# Minibinder mutants against a Rhodopseudomonas PilZ domain-containing protein

Target sequence: MTIPEKRKHRRVGFDRGVDAWIMSIDGTWRLTCKLRDASVEGARLVPSSLDKLKEKEFFLLLSSTGLAYRRCELAWINGDEIGVKFLRLKR

Starting 76-residue minibinder: NPEEARVRNIVNLFMLHVDFKIQDLGGEPKGVIAYLKMQKAGVEKVTDPQYAEAKRRILAKIDDLLVEYEAAYAAQ

This is the structural model for those sequences.
Amino acid sequence: MTIPEKRKHRRVGFDRGVDAWIMSIDGTWRLTCKLRDASVEGARLVPSSLDKLKEKEFFLLLSSTGLAYRRCELAWINGDEIGVKFLRLKR
Amino acid sequence: NPEEARVRNIVNLFMLHVDFKIQDLGGEPKGVIAYLKMQKAGVEKVTDPQYAEAKRRILAKIDDLLVEYEAAYAAQ
Repeated sequence: MTIPEKRKHRRVGFDRGVDAWIMSIDGTWRLTCKLRDASVEGARLVPSSLDKLKEKEFFLLLSSTGLAYRRCELAWINGDEIGVKFLRLKR
Repeated sequence: NPEEARVRNIVNLFMLHVDFKIQDLGGEPKGVIAYLKMQKAGVEKVTDPQYAEAKRRILAKIDDLLVEYEAAYAAQ
């Protein structure tokens, strides 16, 4: 039995953003970002460099150790901000 | 105010991690309850006064989730 998803889609904001990191799927590059808001479905980020963001899929790391992360798909770019959608866990 | 903003950021980031873990567990009550109890025990150990209000809010939110998931487990 699965519990209904009663809290999904709640989006929370972070005053002045919080530090986070973007990393390539193969681990070959990493850059810092600010996390502006998030839900369990996606996030709004301000990467430290858009030039280095070459791929449409990447990991969002919520700690410098990488213990809390989500696989992301780039959804949009607007100025220095990007929107990402979190992909489901692999089976 | 800046202190309230700081506390809200801490609480929101912690609960986002919790929500991710619940999602990873598929919302399965037994696993979620075990995870929440572990997190509660860890948060209860925090003694740094600068985190006192964030700790209080996080513990309350964890307790609310435990009520929900323990009820779901009992209904199985």

All structures and binding effects described here were computed, and none was measured.

## N12→K/L16→M

With N12→K/L16→M, predicted binding was far weaker than for the starting design. In the binder's first helix, N12 had touched target V12 and F14 and hydrogen-bonded to the G13 backbone, while L16 rested against target A38 and S39. The mutant could not be placed reliably. Either longer side chain may have fitted poorly against these target strands.

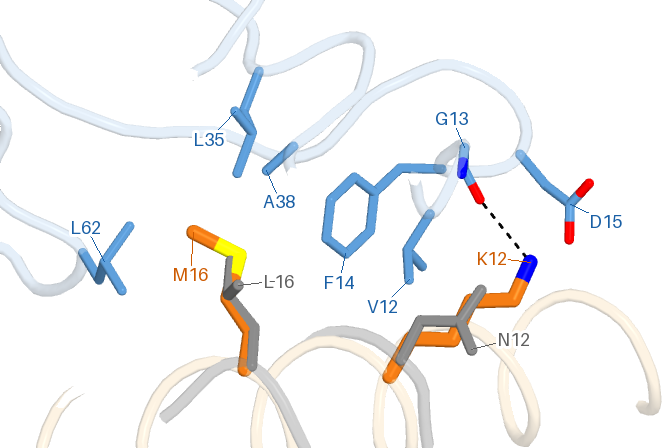
N12→K/L16→M near target V12, G13, F14 and A38, with old side chains gray, new ones orange and target residues blue. Here and below, any dashes link polar atoms that lie close in one sampled model; the text goes by what most predictions agree on, which may be fewer bonds.

## N9→Y/L65→M

N9→Y/L65→M ranked far worse than the running best, still the starting design. Binder N9, in helix 1, had contacted target F14, D15 and V18 and hydrogen-bonded to the D15 backbone. L65, in helix 3, had touched target R7. No dependable binding mode emerged, possibly because a tyrosine ring could not replace the small amide.

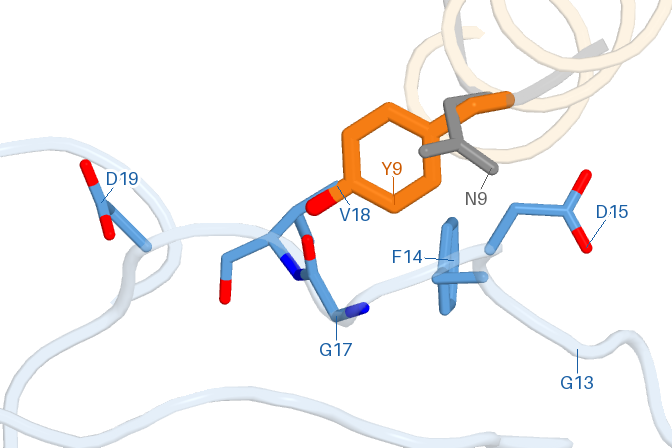
N9→Y, laid onto the earlier design's pose, near target F14, D15 and V18.

## N9→D/Q23→N

Predicted binding was essentially unchanged by N9→D/Q23→N, and the mutant was not kept. Binder D9 hydrogen-bonded to the backbone of target D15 and R16, though its charge lay close to the like charge of D15. Farther along helix 1, the shorter N23 still touched target V40 but lost glutamine's hydrogen bond to target R70. Gains and losses may have cancelled, with aspartate's asparagine-like shape preserving the fit.

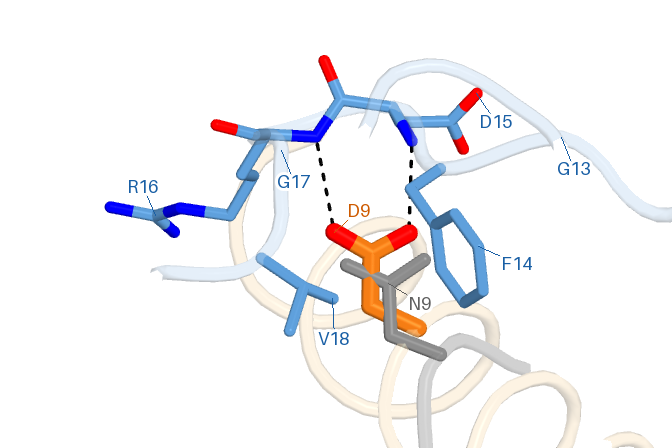
N9→D beside target F14, D15 and R16.

## E68→D/A72→S

E68→D/A72→S ranked about level with the running best and was set aside. Shortening binder E68 in helix 3 removed its salt bridge to target R7, and neither alanine nor serine at 72 made lasting contact. The bridge therefore seemed to contribute little.

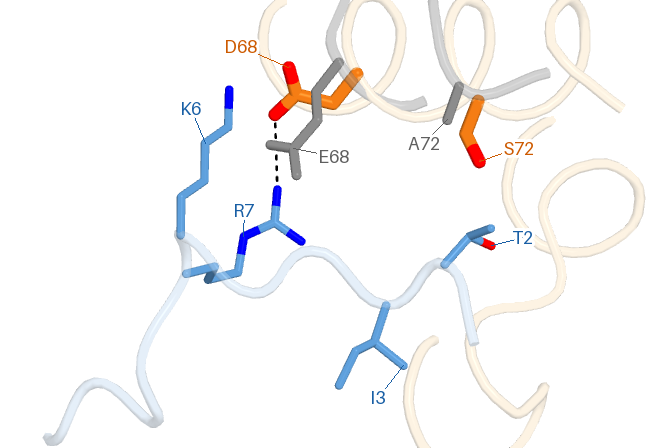
E68→D/A72→S near target I3, K6 and R7.

## L13→A/E68→R

L13→A/E68→R gave a predicted loss. Binder L13 in helix 1 had lain against target F14, and E68 had paired with target R7. The mutant's placement was uncertain. Removing a hydrophobic contact and facing one arginine toward another were both plausible causes.

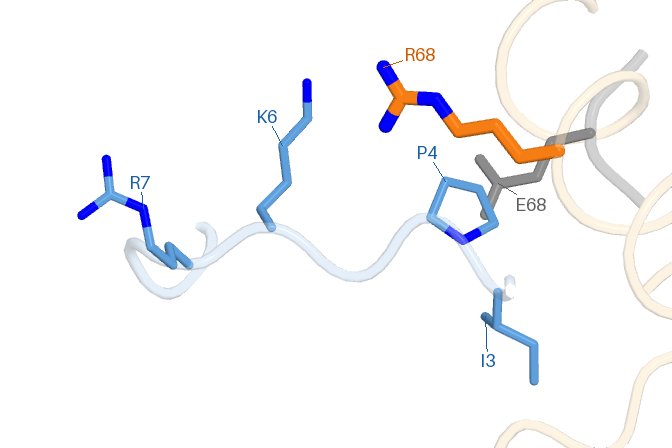
E68→R near target K6 and R7.

## N12→K/L16→S

Predicted binding fell sharply with N12→K/L16→S, and no trustworthy complex was obtained. Binder N12's hydrogen bond to target G13 was again at stake, and serine offered little to replace L16 against target A38 and S39. The lysine shared with the first mutant was a suspect, but it was never tested alone.

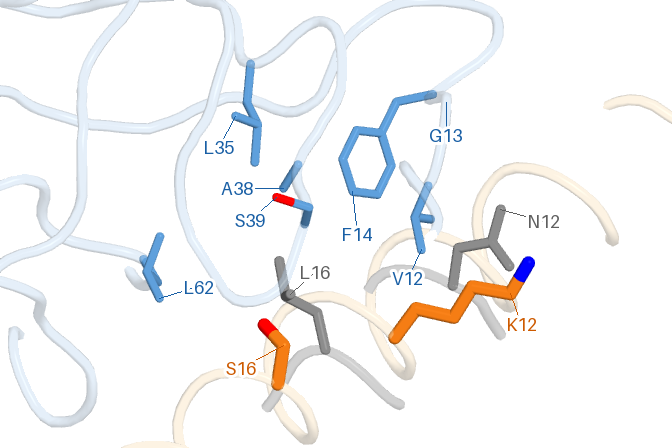
N12→K/L16→S near target G13, F14, A38 and S39.

## H17→I/M38→R

H17→I/M38→R produced a large predicted gain and became the running best. In helix 1, binder I17 met the same target residues as histidine had, L62 and A68, and binder L13 now also reached L62. Position 38, in helix 2, had no persistent contact before or after. A branched hydrocarbon probably suited this nonpolar patch better than a polar ring, although the two mutations were not separated.

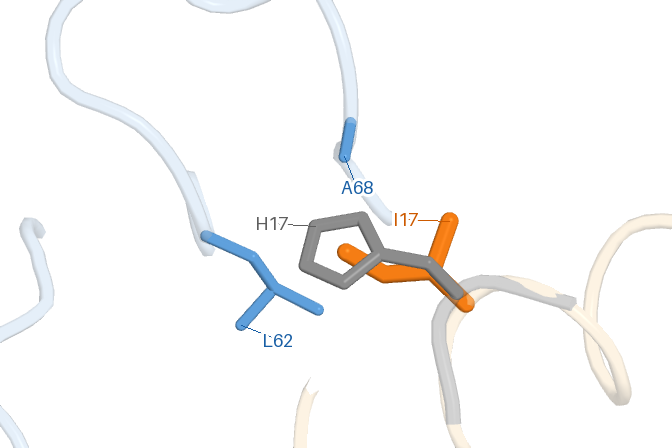
H17→I against target L62 and A68.

## L16→M/Q23→R

Against the new running best, L16→M/Q23→R ranked far worse and lacked a reliable pose. Binder L16 had sat on target A38 and S39, while Q23 had hydrogen-bonded to target R70 and the V40 backbone. Arginine may have been repelled by R70, or methionine may have lacked leucine's fit.

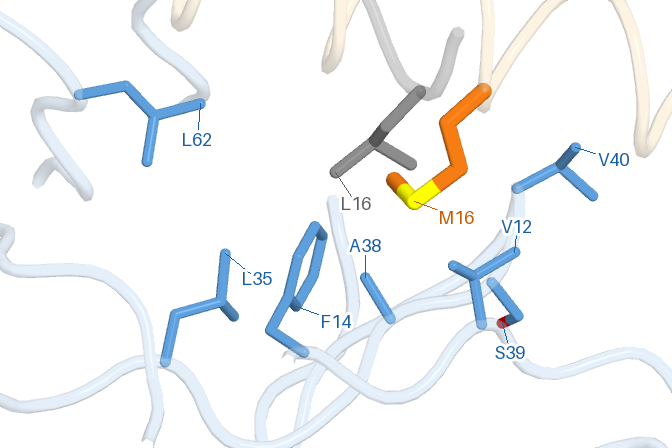
L16→M near target A38, S39 and V40.

## D19→E/D24→E

Lengthening two helix 1 acids, D19→E/D24→E, weakened predicted binding. Binder position 19 only grazed the target with either side chain. At 24, aspartate had formed a salt bridge with target R70, whereas glutamate held no stable contact. Keeping the charge was apparently insufficient when the reach changed.

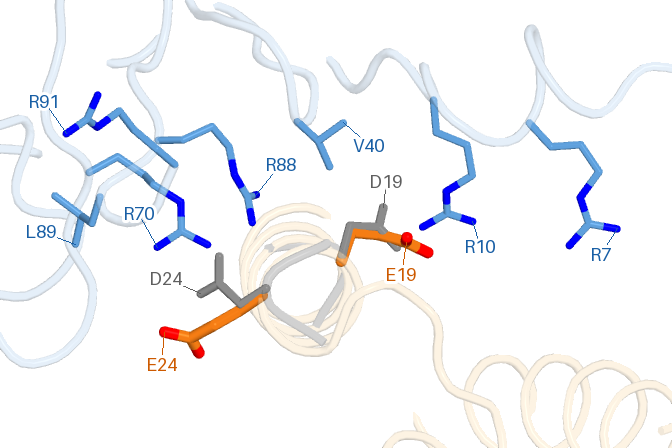
D19→E/D24→E near target R7, R10, V40 and R70.

## N12→D/L65→A

N12→D/L65→A brought a large predicted loss, with no credible placement. Binder L65 had only brushed target R7, making N12 the likelier cause. An asparagine side chain can donate a hydrogen bond to a backbone carbonyl, which aspartate normally cannot, and this may have mattered at target G13.

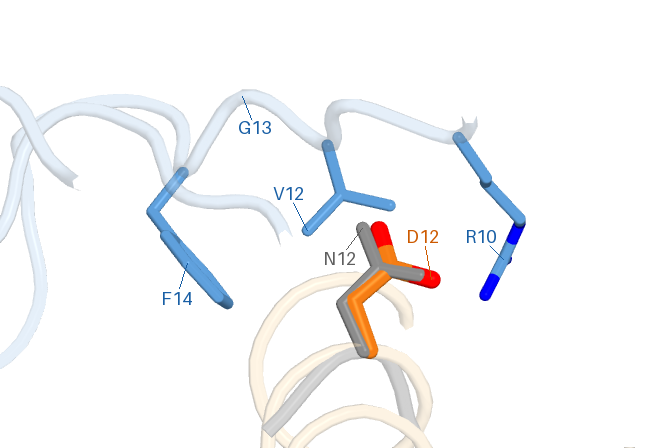
N12→D near target V12, G13 and F14.

## Q50→R/K61→D

Q50→R/K61→D ranked better and was carried forward as the running best. Neither binder position, 50 in a loop or 61 in helix 3, held a contact with the target before or after. Elsewhere, binder D19, I22 and E68 gained contacts with target V40, I3 and P4 respectively, while E68 lost its salt bridge to R7. Direct contacts did not explain the gain.

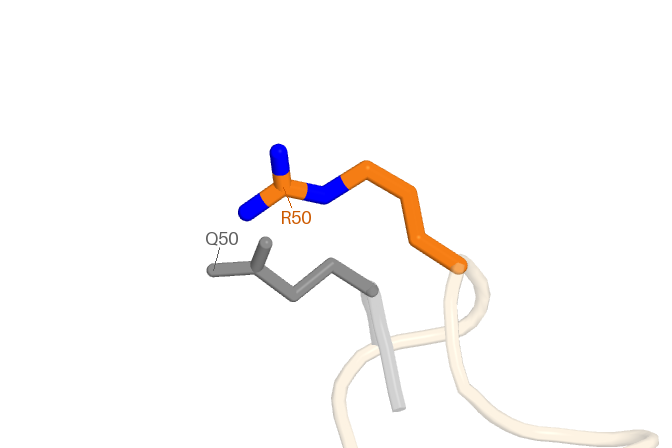
Q50→R, with no target residue close enough to be drawn.

## N9→R/Y69→I

Predicted binding was much weaker with N9→R/Y69→I, which could not be positioned with confidence. Binder N9 had fitted against target F14 and V18 while bonding to the D15 backbone. Y69, in helix 3, had touched target M1 and P4 and bonded to the T2 backbone. Arginine may have been too long, and isoleucine lacked tyrosine's ring and hydroxyl.

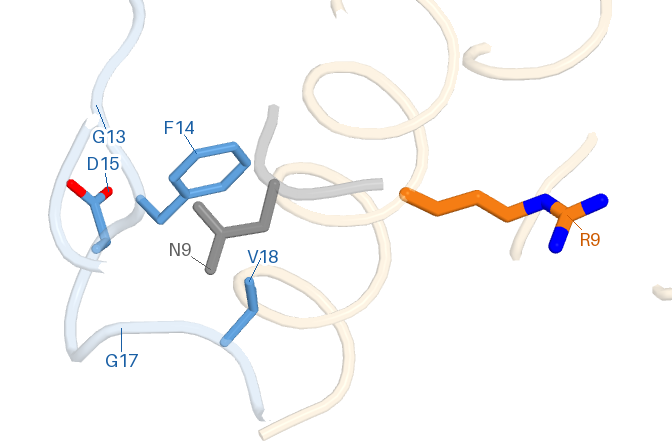
N9→R, laid onto the earlier design's pose, near target F14, D15 and V18.

## I17→A/Q23→S

I17→A/Q23→S ranked worse. Binder A17 no longer reached target L62 and only skimmed A68. S23 lost glutamine's contact with target I3 and its hydrogen bond to R70. Both side chains appeared too short, though their separate costs were unknown.

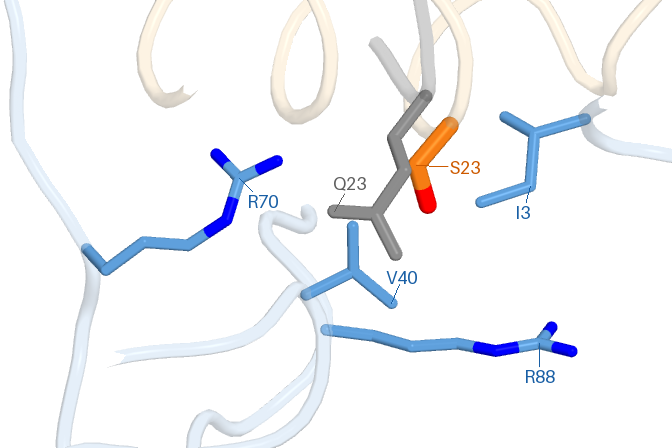
Q23→S near target I3, V40 and R70.

## D19→E/Q23→D

D19→E/Q23→D led to a steep predicted loss. Binder E19 kept contact with target V40 but lost the salt bridge that D19 now made with R7. D23 traded the hydrogen bond to target R70 for a salt bridge to R88. Binder E68 regained target R7, while Y69 lost M1 and T2. The new charge pairs seemingly did not compensate, and the contacts only partly explained so large a drop.

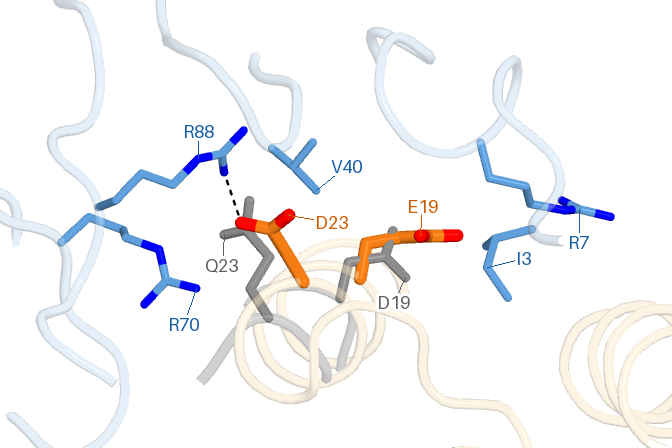
D19→E/Q23→D near target R7, V40, R70 and R88.

## N9→W/I22→L

N9→W/I22→L ranked far below the running best and yielded no convincing complex. Binder I22, in helix 1, had touched target I3, and its replacement was conservative. Tryptophan more probably crowded the site beside target F14 and V18, in keeping with the tyrosine and arginine mutants at binder position 9.

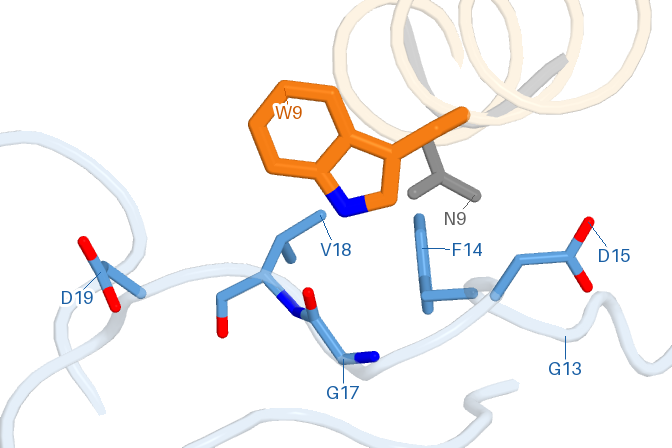
N9→W, laid onto the earlier design's pose, near target F14, D15 and V18.

## D19→N/F20→L

Predicted binding was stronger with D19→N/F20→L, and both mutations were kept. Binder N19 gave up the salt bridge to target R7, which paired with binder E68 again. In helix 1, L20 retained phenylalanine's contacts with target R70 and F86 and its backbone hydrogen bond to R70, while exchanging L62 for V40. Leucine may have fitted this site more comfortably, but neither mutation was isolated.

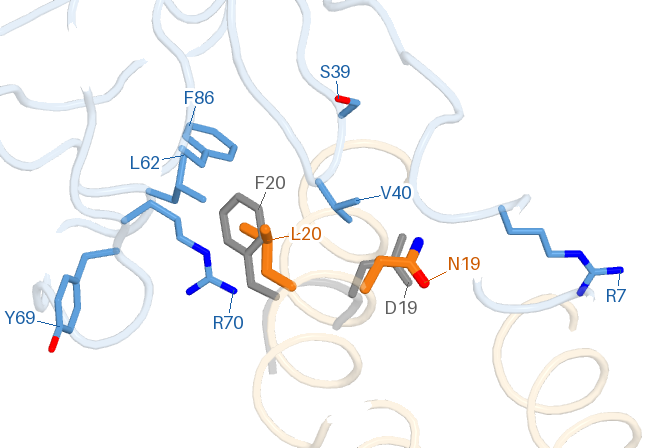
D19→N/F20→L near target R7, V40, R70 and F86.

## Final design and the target's preferences

The best design overall carried H17→I/D19→N/F20→L/M38→R/Q50→R/K61→D. It ranked far better than the start, and its interface was predicted with confidence.

Final sequence: NPEEARVRNIVNLFMLIVNLKIQDLGGEPKGVIAYLKRQKAGVEKVTDPRYAEAKRRILADIDDLLVEYEAAYAAQ

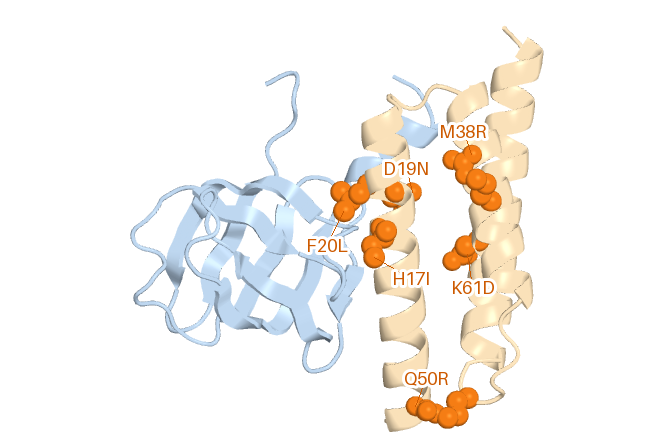
The final complex, with the target pale blue, the binder pale orange and side chains that differ from the start as orange spheres.

The predictions favored an interface carried by binder helix 1, though every mutant paired two mutations, so preferences at single positions remain inferences. Near the start of the helix, they favored compact side chains that hydrogen-bond to the target backbone: asparagine at 9, facing target D15, and at 12, facing G13. Aspartate was tolerated at 9. Binder R8 formed a salt bridge with target D15 but was never varied.

In the middle, the favored side chains were aliphatic: binder L13 on target F14, L16 on A38 and S39, I17 on L62 and A68, and L20 on V40, R70 and F86. Beyond them, binder Q23 and D24 supplied a hydrogen bond and a salt bridge to target R70, with asparagine tolerated at 23. A salt bridge to target R7 appeared dispensable.

The substitutions to avoid, judging by the predicted losses, were bulky residues at binder position 9, charged ones at 12, methionine or serine at 16, alanine at 13 or 17, arginine, serine or aspartate at 23, and glutamate at 19 or 24.